# Reading an antibody interface on YukD, mutation by mutation

A tryptophan sits on a loop of the target's binding surface: broad, flat, aromatic, and able to offer a hydrogen bond from its ring edge. Around it lie a glutamate, a histidine, a proline and a tyrosine, with basic residues further out. The target is YukD, a ubiquitin-like protein from Bacillales, and the binder is an antibody Fv made of a heavy and a light chain.

Target sequence: MYIEVTVDLSHYDAEEFDLRLSDFHSIKKMIDIAWQARSISERQREGHWVRVVNKQTAFPGYLTLAECGITTGDRLEIL

Starting design: VH: QVQLLESGAVLARPGTSVKISCKASGFTIRNNIVHWVKQRPGQGLEWIGGNLPPNKLEMYDPKFQGRVTITADTSTSTVFMELSSLRSEDTAVYYCAREEPYHLEYWGQGTLVTVSS VL: DIQMTQSPSSLSASVGDRVTITCKASQDIDDVLSWYQQKPEKAPKSLIYYANTLQDGVPSRFSGSGSGTDYTLTISSLQPEDFATYYCLQMDSRPHTFGGGTKVEIK

Backbone model:
């Protein structure tokens, strides 16, 4: 299912953006897209973990967005 | 302080089932992934699977799929692993471990399961 | 499944020696590799995570390096208490897989 999320890159001093993607993708894949979209060159500090801000829960990069219950309107803080 | 306390050693016969518990203290198990790891005597470590309580997600190595069930009870802060159709090669120590970002930091003390005829 | 090839399977070294243990992944695991120390009849203890980050309370003689498929644990000056078996673990993808282990014996 396609979903639309806000990718919060404030820890990397990069502009946030809304991303529309399939929820079959992994969190790690979503991070790779964000790195490319903002030309971020530094290594992610928190090992492909993402915090779902509105749910106050963090998930590892090997899980899919669907497995985490991530859906349209969620805000994802890349750690 | 975070602690994982496993249930006691089990002696079982082939073809039966065993259910091991892993009681957590010092944290809520809700939204914390707990993994299970097998170690046969004198052998290395082997990942079995994991659970994201409250049982929203169960993950298994295909080698154990169909014989293992990992569940959680958030009201008692306990994660369980049940292994069915026991065989001699299931004789092992079974660890529970909580995932932290990037690694397994907190481990139970291990539960010895001995399968003998 | 990602295979983790750990080498050597065992080694003997003297106190003060530099010891190097390697893990090679069958595909890129993007630094999602951790190192564990296990002493007989004890649960594993986390040493290093995310390839090169030292766990709190672990002596600075332990260090991790590598990227992609090739990762290394180094003990810069082996101590008597470092007698143990060491394992790597990848958690980049499921099933999560351990290396076969390296038994370190003190001469």

Residues are numbered sequentially along each chain, not by an antibody scheme. The tryptophan is the target's Trp49, and its neighbours are Glu46, His48, Pro60 and Tyr62. Every structure and every outcome here is a model's prediction, and none has been tested in the laboratory.

The parent is the best design so far. Each candidate adds mutations to it, and becomes the new parent only if it is predicted to bind better.

## Glutamate in place of heavy-chain Leu57, leucine in place of heavy-chain Tyr102

In the starting design, heavy-chain Leu57 (CDR-H2) packs against the target's Leu63 and Glu67, while heavy-chain Tyr102 (CDR-H3) hydrogen-bonds to Glu46 and packs around Trp49. What follows if they become glutamate and leucine?

Together the mutations are predicted to impair binding greatly, so the parent stays. The model finds no reliable placement for the candidate, leaving its new contacts unknown. A likely factor is that Glu57 would put a negative charge near the target's Glu67, while Leu102 cannot form the side-chain hydrogen bonds of tyrosine. The two effects cannot be separated.

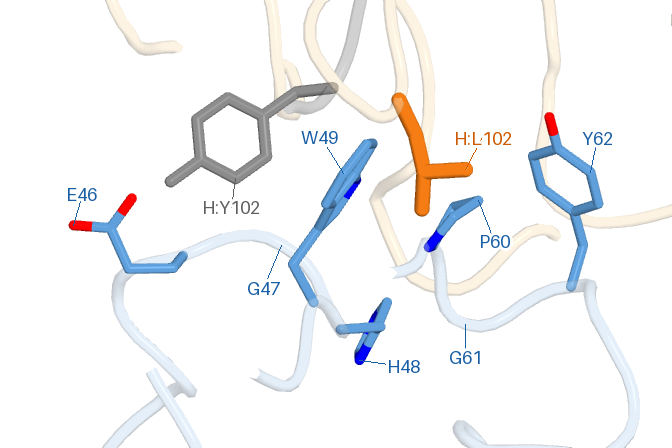
Leucine in place of heavy-chain Tyr102, laid onto the parent's pose, with the old side chain gray, the new one orange and target residues including Glu46, Trp49 and Tyr62 blue. Only one of the repeated predictions is pictured each time, with dashes for its possible hydrogen bonds; only those that persist from model to model count as bonds in the text.

## Leucine in place of heavy-chain Tyr102, phenylalanine in place of light-chain Arg94

Now leucine at heavy-chain position 102 is joined by phenylalanine in place of light-chain Arg94 (CDR-L3). Can an aromatic ring stand in for that arginine?

Binding is predicted to be greatly impaired, and the parent is kept. Arg94 hydrogen-bonds to the backbone of the target's Tyr62, packs on its ring and forms a salt bridge with Glu67. Phenylalanine could still pack, but it has no charge for Glu67, which may be part of the cost. Again no dependable pose emerges, and the pair hides each mutation's share.

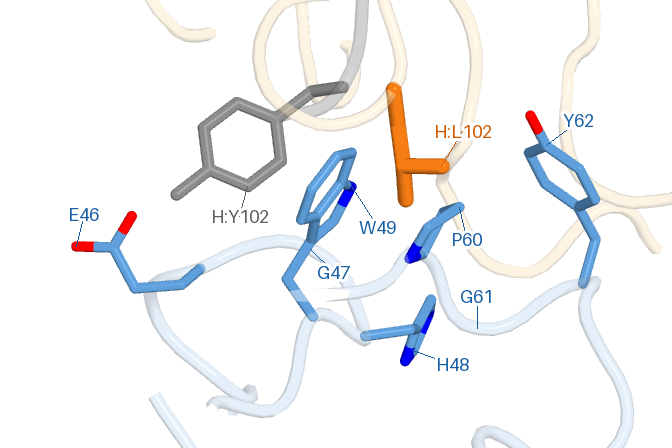
Leucine in place of heavy-chain Tyr102, laid onto the parent's pose, near the target's Glu46, Trp49 and Tyr62.

## Proline in place of light-chain Ser93, histidine in place of light-chain Arg94

Histidine is polar and aromatic, and can sometimes carry a positive charge. Does it serve at light-chain position 94 when its neighbour Ser93, also in CDR-L3, becomes proline?

This candidate too is predicted to impair binding greatly, and the parent remains. Ser93 has only a marginal contact with the target's Tyr62, whereas Arg94 holds both Tyr62 and Glu67. Histidine is shorter and usually uncharged, so it probably replaces the salt bridge poorly. Proline may also disturb the loop, and with no trustworthy pose the two remain entangled.

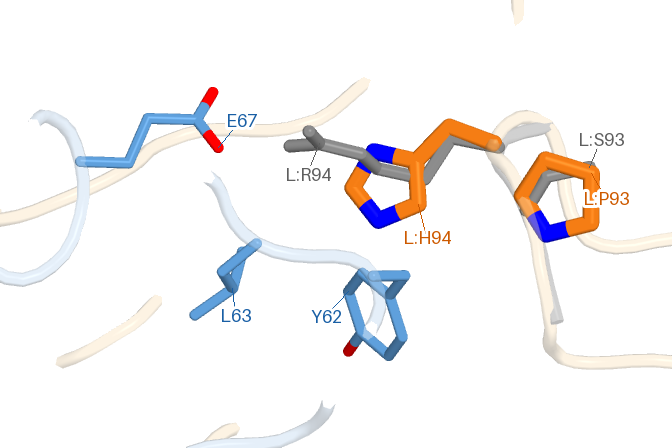
Histidine in place of light-chain Arg94 and proline in place of light-chain Ser93, laid onto the parent's pose, near the target's Tyr62, Leu63 and Glu67.

## Asparagine in place of light-chain Asp31, arginine in place of light-chain Thr53

Light-chain Asp31 (CDR-L1) forms a salt bridge with the target's Arg43, and light-chain Thr53 (CDR-L2) has no steady contact. What if the first loses its charge and the second gains one?

The pair is predicted to improve binding, and the candidate becomes the parent. Asn31 makes no lasting contact, but Arg53 forms a salt bridge with the target's Glu46. Heavy-chain Tyr102 loses its hydrogen bond to the backbone of Glu46. The new pairing of opposite charges plausibly outweighs the one given up, though the mutations were not tested apart.

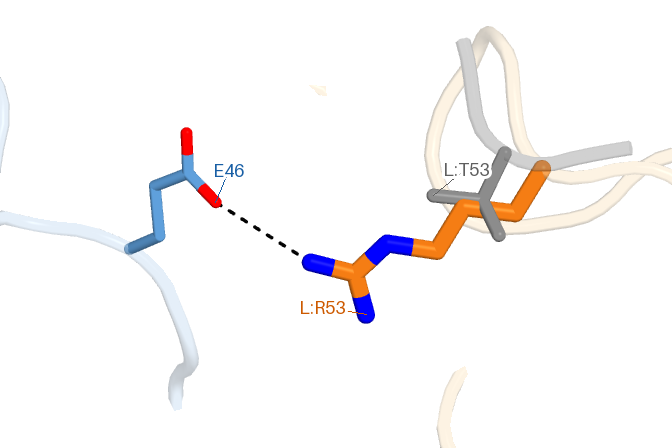
Arginine in place of light-chain Thr53, with the target's Glu46.

## Serine in place of heavy-chain Ile33, tyrosine in place of light-chain Arg53

Heavy-chain Ile33 (CDR-H1) packs on the target's Pro60, and light-chain Arg53 now pairs with Glu46. Could serine and tyrosine do these jobs?

Predicted binding is greatly impaired, so both mutations are dropped. Serine is small and polar, a weak substitute for isoleucine against a proline, and tyrosine has no positive charge to offer Glu46. Either loss could matter. The model settles on no firm pose that would show which.

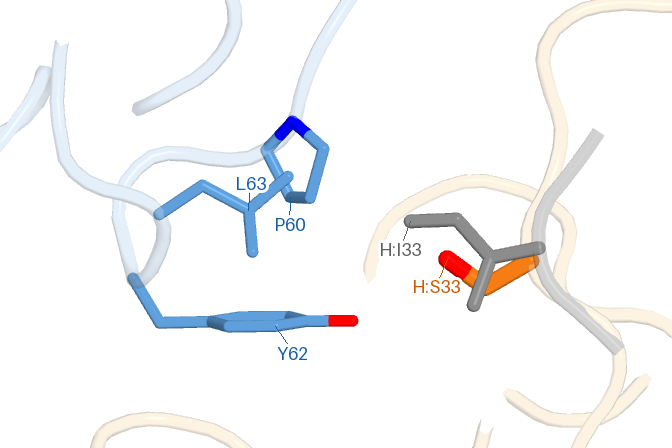
Serine in place of heavy-chain Ile33, laid onto the parent's pose, near the target's Pro60, Tyr62 and Leu63.

## Isoleucine in place of heavy-chain Leu52, glutamine in place of light-chain Tyr50

Leucine and isoleucine are equally greasy but differently branched. Is the swap harmless at heavy-chain position 52 (CDR-H2) when light-chain Tyr50 (CDR-L2) also becomes glutamine?

Far from harmless: the candidate is predicted to impair binding greatly, and the parent stands. Leu52 packs on the target's Phe59, while Ile52 packs on Leu63 and Glu67 instead. Tyr50's hydrogen bond to the backbone of Gly47 gives way to one from Gln50 to the backbone of Glu46, with packing on Glu46. Elsewhere, heavy-chain Asn31 leaves Thr57 and light-chain Asp30 loses its salt bridge with Lys28. New contacts from heavy-chain Pro54, Asn55 and Tyr102 evidently do not compensate for the rearrangement.

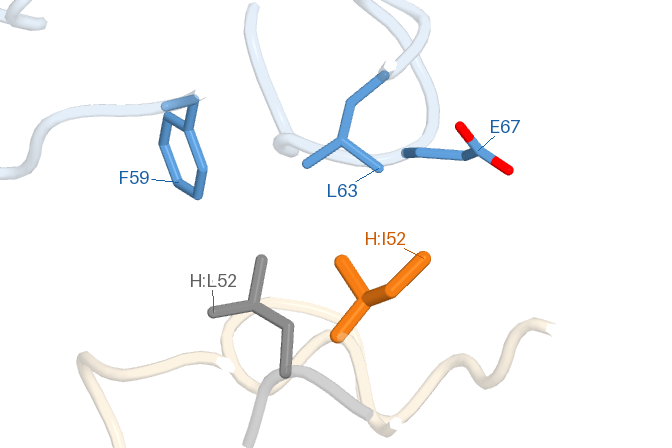
Isoleucine in place of heavy-chain Leu52, with the target's Phe59, Leu63 and Glu67.

## Isoleucine in place of light-chain Tyr50, phenylalanine in place of light-chain Arg94

What if two light-chain positions both turn hydrophobic, with isoleucine for Tyr50 and phenylalanine for Arg94?

The prediction is greatly impaired binding, and the parent is unchanged. Isoleucine cannot make Tyr50's hydrogen bond to the backbone of Gly47, and phenylalanine cannot make Arg94's salt bridge with Glu67. The lost polar contacts are a reasonable explanation, but there is no confident structure to confirm it or to divide the blame.

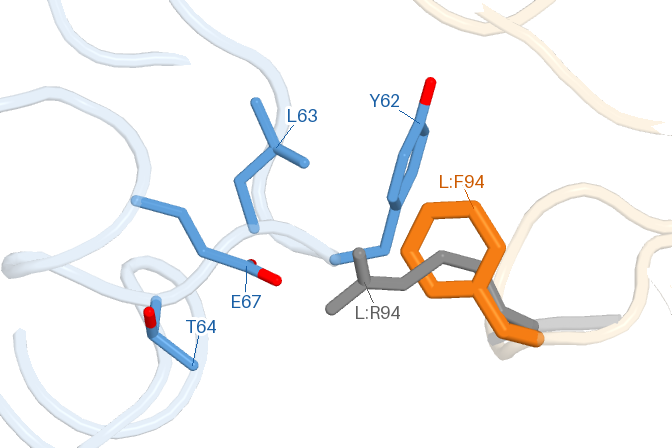
Phenylalanine in place of light-chain Arg94, laid onto the parent's pose, near the target's Tyr62, Leu63, Thr64 and Glu67.

## Isoleucine in place of heavy-chain Pro54, glutamate in place of heavy-chain Tyr102, alanine in place of heavy-chain Glu105

Heavy-chain Tyr102 packs on the target's Gly47 and Trp49 and hydrogen-bonds to the backbone of His48. Pro54 (CDR-H2) and Glu105 (CDR-H3) have no steady contact. How does the design respond when all three change?

It is predicted to bind better, and this candidate is the new parent. Glu102 keeps the hydrogen bond to the backbone of His48, adds one to the backbone of Gly61, and packs on His48 and Pro60. Ile54 only grazes Lys55 and Thr57, and Ala105 touches nothing. Heavy-chain Asn31 also exchanges a hydrogen bond to Thr57 for one to the backbone of Gln56, Asn55 packs on Cys68, and Glu99 adds packing on Pro60. The extra polar contact of Glu102 may contribute, but the gain belongs to the group.

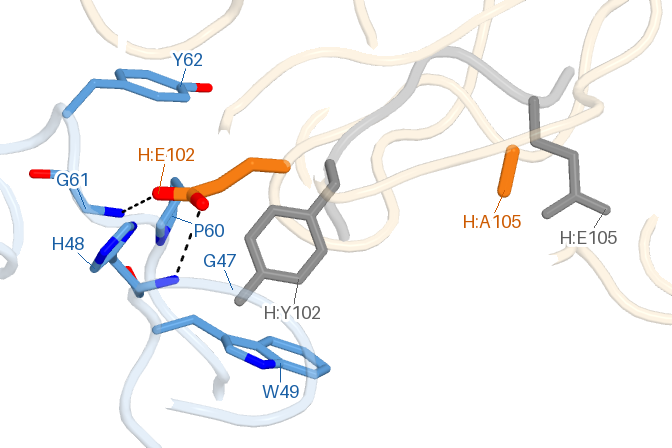
Glutamate in place of heavy-chain Tyr102 and alanine in place of heavy-chain Glu105, with target residues including His48, Trp49, Pro60 and Gly61.

## Tyrosine in place of heavy-chain Asn31, lysine in place of heavy-chain Leu57

Lysine at heavy-chain position 57 would bring a positive charge towards the target's Glu67. Does that help, with tyrosine replacing Asn31 in CDR-H1?

No: binding is predicted to be greatly impaired, and the parent is retained. Asn31 hydrogen-bonds to the backbone of the target's Gln56 and packs on Thr57, and tyrosine is much bulkier there. Leu57 packs on Leu63 as well as Glu67, and lysine's charge probably suits that greasy neighbour badly. Without a dependable pose, neither mutation can be singled out.

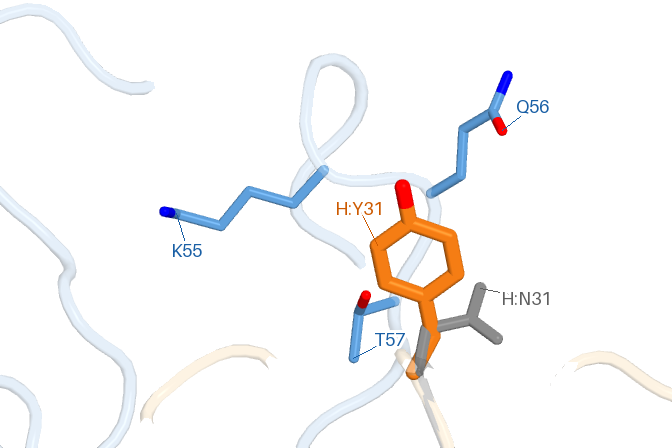
Tyrosine in place of heavy-chain Asn31, laid onto the parent's pose, near the target's Lys55, Gln56 and Thr57.

## Proline in place of heavy-chain Leu57, glutamate in place of light-chain Tyr50

Light-chain Tyr50 now packs across the target's Arg43, Arg45, Glu46, Gly47 and His48. With two arginines nearby, might glutamate be welcome, alongside proline for heavy-chain Leu57?

The model predicts a large impairment of binding, and the parent survives. Glutamate offers charge but no aromatic ring to spread over this patch, and Glu46 would repel it. Proline is also smaller than the leucine that packs on Leu63 and Glu67. The candidate's own contacts cannot be read with confidence, so the split stays open.

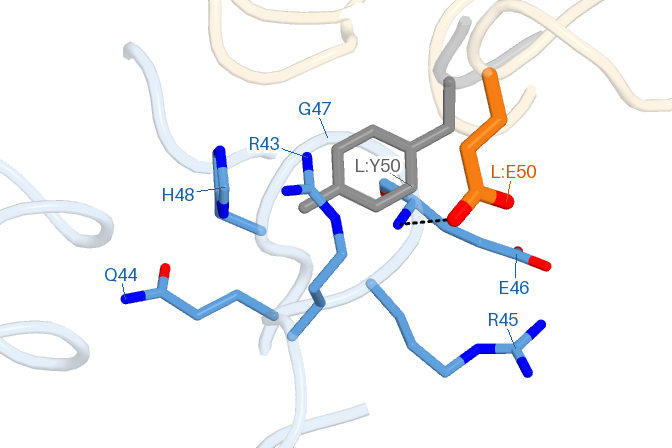
Glutamate in place of light-chain Tyr50, near the target's Arg43, Gln44, Arg45, Glu46, Gly47 and His48.

## Lysine in place of heavy-chain Glu102, serine in place of light-chain Asp30, threonine in place of light-chain Val32

What happens if heavy-chain Glu102 reverses its charge, light-chain Asp30 loses its own, and light-chain Val32 turns polar?

The trio is predicted to impair binding, and the parent holds. Lys102 gains a salt bridge with the target's Glu46 and packs on Glu46 and Gly47, but the hydrogen bonds to the backbones of His48 and Gly61 vanish. In CDR-L1, Asp30 has salt bridges with Lys28 and Arg43, while Ser30 keeps only a hydrogen bond to Lys28. Position 32 grazes His48 either way. Losing the acid that faces two basic residues is a plausible cost, but not an isolated one.

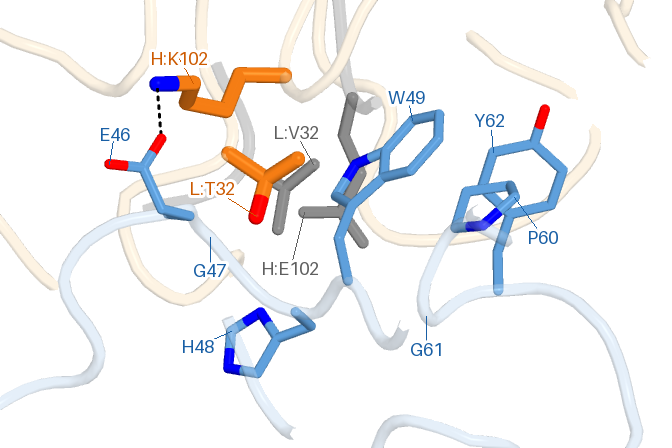
Lysine in place of heavy-chain Glu102 and threonine in place of light-chain Val32, with target residues including Glu46, His48 and Gly61.

## Arginine in place of heavy-chain Asn55, leucine in place of heavy-chain Pro101, arginine in place of heavy-chain Glu102

Heavy-chain Asn55 (CDR-H2) hydrogen-bonds to the backbones of the target's Glu67 and Cys68. Can arginine take over there, with leucine and arginine at CDR-H3 positions 101 and 102?

Binding is predicted to be greatly impaired, and nothing is carried forward. Arg55 actually keeps both hydrogen bonds and adds packing on Phe59. Leu101, however, loses Pro101's packing on Trp49 and Pro60, and Arg102 replaces Glu102's two backbone partners with Gly47 alone. Heavy-chain Asn31 also lets go of Gln56 and Thr57. The damage may therefore lie more in CDR-H3 than at position 55, though the candidate does not prove it.

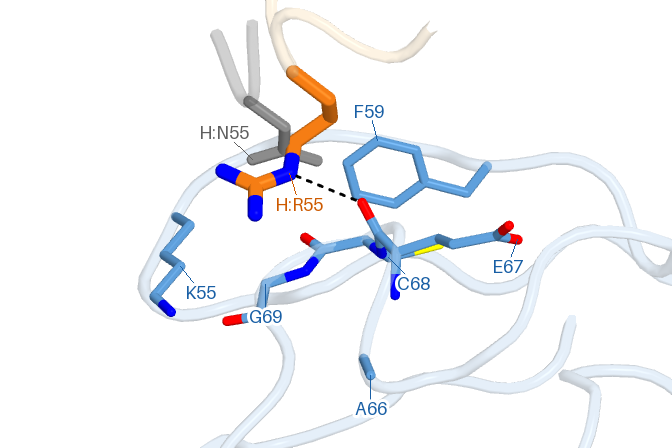
Arginine in place of heavy-chain Asn55, with target residues including Phe59, Glu67 and Cys68.

## Glycine in place of heavy-chain Asn31, glycine in place of heavy-chain Leu52, tyrosine in place of heavy-chain Asn55

How much do side chains matter at heavy-chain positions 31 and 52 if both are stripped to glycine while Asn55 becomes tyrosine?

The combination is predicted to impair binding greatly, leaving the parent in place. Glycine has no side chain to hydrogen-bond to the backbone of Gln56 or to pack on Phe59, as Asn31 and Leu52 do. Tyrosine is also far larger than Asn55. Missing hydrophobic surface opposite Phe59 is a likely contributor, but no sound pose is available to rank the three.

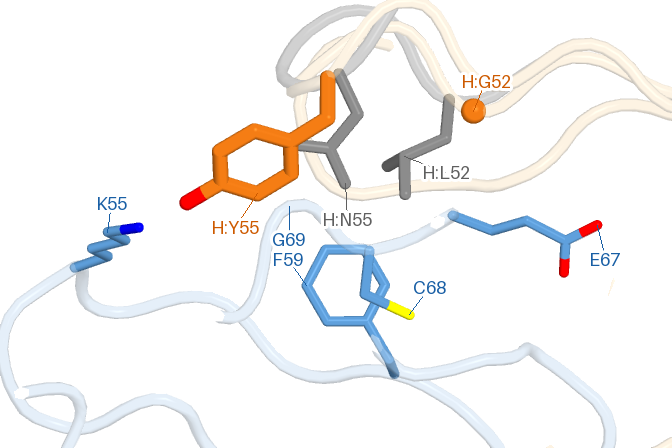
Tyrosine in place of heavy-chain Asn55 and glycine in place of heavy-chain Leu52, with target residues including Phe59, Glu67 and Cys68.

## Aspartate in place of heavy-chain Glu102, methionine in place of light-chain Tyr49

Aspartate keeps the charge of heavy-chain Glu102 on a shorter side chain. Is charge enough, when light-chain Tyr49, a framework residue, also becomes methionine?

Apparently not, since the pair is predicted to impair binding and the parent stays. Asp102 still hydrogen-bonds to the backbone of His48 and gains a hydrogen bond to Trp49, but loses the backbone of Gly61 and the packing on Pro60. Met49 gives up Tyr49's hydrogen bond to Glu46. The shorter acid may simply reach fewer of the same partners, although Met49 could share the cost.

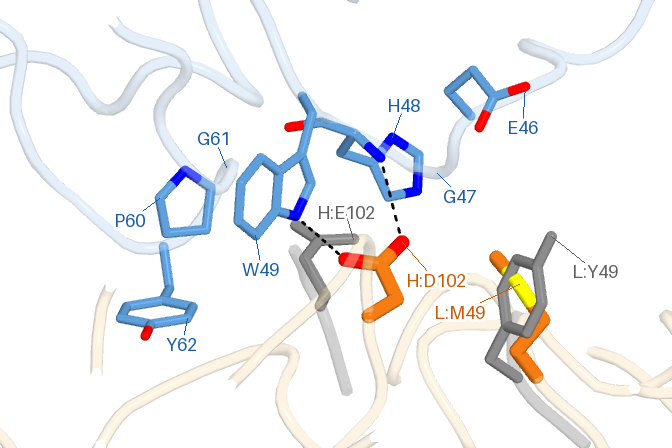
Aspartate in place of heavy-chain Glu102 and methionine in place of light-chain Tyr49, with target residues including Glu46, His48, Trp49 and Gly61.

## Alanine in place of heavy-chain Asn31, asparagine in place of light-chain Tyr49

Two hydrogen bonds are at stake here: heavy-chain Asn31 to the backbone of Gln56, and light-chain Tyr49 to Glu46. What does losing both cost?

Almost nothing, as predicted binding is about unchanged, and the parent is kept. Ala31 only grazes the target's Thr57, and Asn49 has no steady contact. The contacts alone would suggest a loss, so these two hydrogen bonds probably carry little weight in the model.

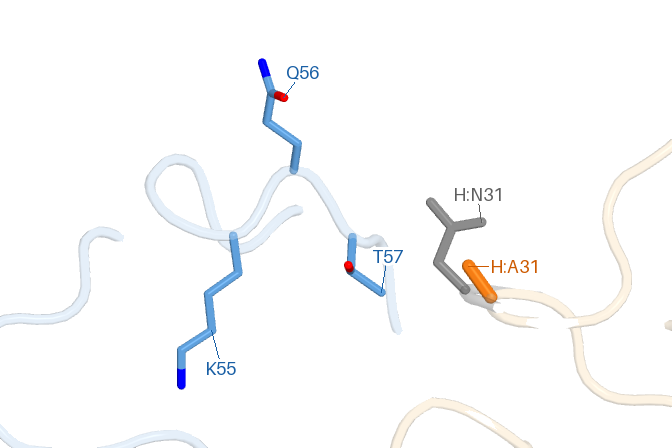
Alanine in place of heavy-chain Asn31, with the target's Lys55, Gln56 and Thr57.

## Isoleucine in place of heavy-chain Glu99, threonine in place of light-chain Tyr50

Heavy-chain Glu99 (CDR-H3) packs on the target's Pro60 and Tyr62 and hydrogen-bonds to Tyr62. Would isoleucine do as well, with threonine replacing light-chain Tyr50?

The two together are predicted to impair binding greatly, so the parent persists. Isoleucine might pack but cannot hydrogen-bond to Tyr62 through its side chain, and threonine is too small to cover the patch from Arg43 to His48 as tyrosine does. Both look costly, yet the absence of a firm pose leaves their shares unresolved.

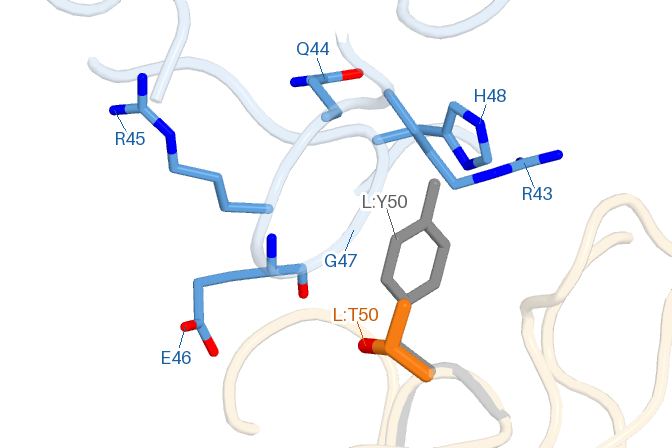
Threonine in place of light-chain Tyr50, laid onto the parent's pose, near the target's Arg43, Gln44, Arg45, Glu46, Gly47 and His48.

## Serine in place of heavy-chain Asn55, isoleucine in place of heavy-chain Glu100

Serine is smaller than asparagine but still polar. What does it do at heavy-chain position 55, when Glu100 in CDR-H3, which has no steady contact, becomes isoleucine?

The candidate is predicted to improve binding, and it becomes the parent. Ser55 keeps the hydrogen bond to the backbone of Glu67 and the packing on Cys68, but drops the bond to the backbone of Cys68. Ile100 touches nothing on the target, and light-chain Tyr50 loses its packing on Arg43. The listed contacts do not explain the gain.

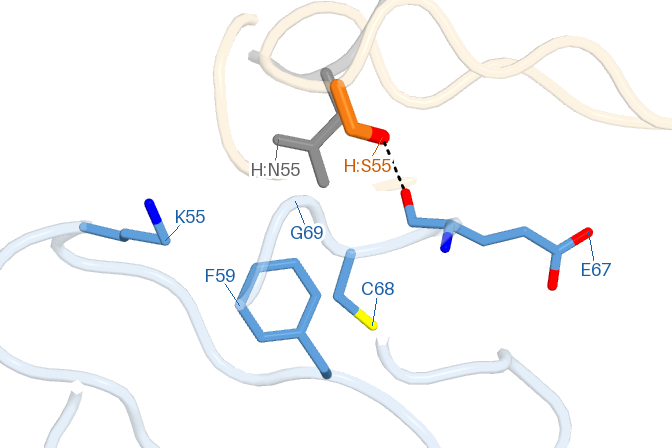
Serine in place of heavy-chain Asn55, with target residues including Phe59, Glu67 and Cys68.

## Phenylalanine in place of heavy-chain Leu57, phenylalanine in place of light-chain Arg53

Can phenylalanine replace both a greasy residue, heavy-chain Leu57, and a charged one, light-chain Arg53?

Predicted binding barely moves, and the parent remains. Phe57 packs on the same Leu63 and Glu67 as leucine did, which fits a position that favors bulky hydrophobic groups. Phe53 swaps the salt bridge with Glu46 for packing on Arg45 and Glu46, while light-chain Tyr49 loses its hydrogen bond to Glu46.

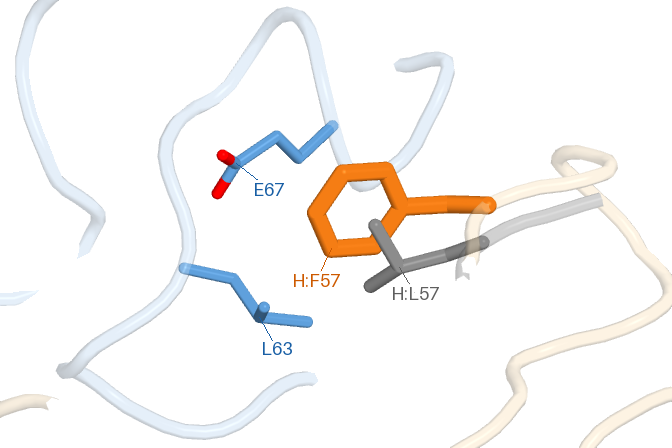
Phenylalanine in place of heavy-chain Leu57, with the target's Leu63 and Glu67.

## The final design and what this target wants

The best design is therefore the parent carrying serine at heavy-chain position 55 and isoleucine at position 100, on top of the earlier accepted mutations. It is predicted to bind far better than the starting design, with a confident modelled interface.

Final design: VH: QVQLLESGAVLARPGTSVKISCKASGFTIRNNIVHWVKQRPGQGLEWIGGNLPISKLEMYDPKFQGRVTITADTSTSTVFMELSSLRSEDTAVYYCAREIPEHLAYWGQGTLVTVSS VL: DIQMTQSPSSLSASVGDRVTITCKASQDIDNVLSWYQQKPEKAPKSLIYYANRLQDGVPSRFSGSGSGTDYTLTISSLQPEDFATYYCLQMDSRPHTFGGGTKVEIK

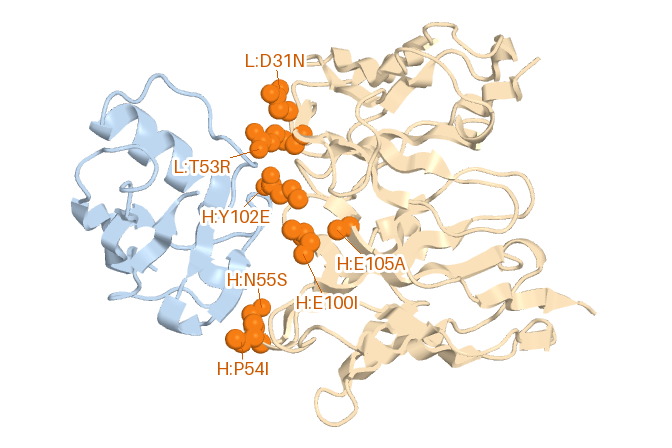
The whole final complex, with the target pale blue, the binder pale orange and the side chains that differ from the start shown as orange spheres.

The predictions favor a greasy heavy-chain patch. Ile33 faces Pro60, Leu52 faces Phe59, and Leu57 faces Leu63 and Glu67. At position 57 phenylalanine is tolerated, whereas glutamate, lysine and proline appear only in candidates that fare far worse. Glycine or isoleucine at position 52, and serine at 33, are also best avoided, though each was tried with other mutations.

In CDR-H3, Glu99 and Pro101 are worth keeping for their contacts with Tyr62, Trp49 and Pro60. At position 102 glutamate is favored: its side chain hydrogen-bonds to the backbones of His48 and Gly61, and aspartate, lysine and arginine all come with losses. At position 55 a small polar residue is favored over arginine or tyrosine.

On the light chain, Tyr50 is the clearest case for an aromatic residue, since glutamine, isoleucine, glutamate and threonine each accompany a large predicted loss. Arg94 should stay basic to hold Tyr62 and Glu67, as phenylalanine and histidine fare badly. An acid at position 30 suits Lys28 and Arg43, and arginine at 53 suits Glu46, though phenylalanine there costs little.

Heavy-chain Asn31 and light-chain Tyr49 look more forgiving, since alanine and asparagine together change almost nothing, but that does not license every substitution. Because every candidate combined mutations, these lessons are tendencies in the predictions, not measured contributions of single residues.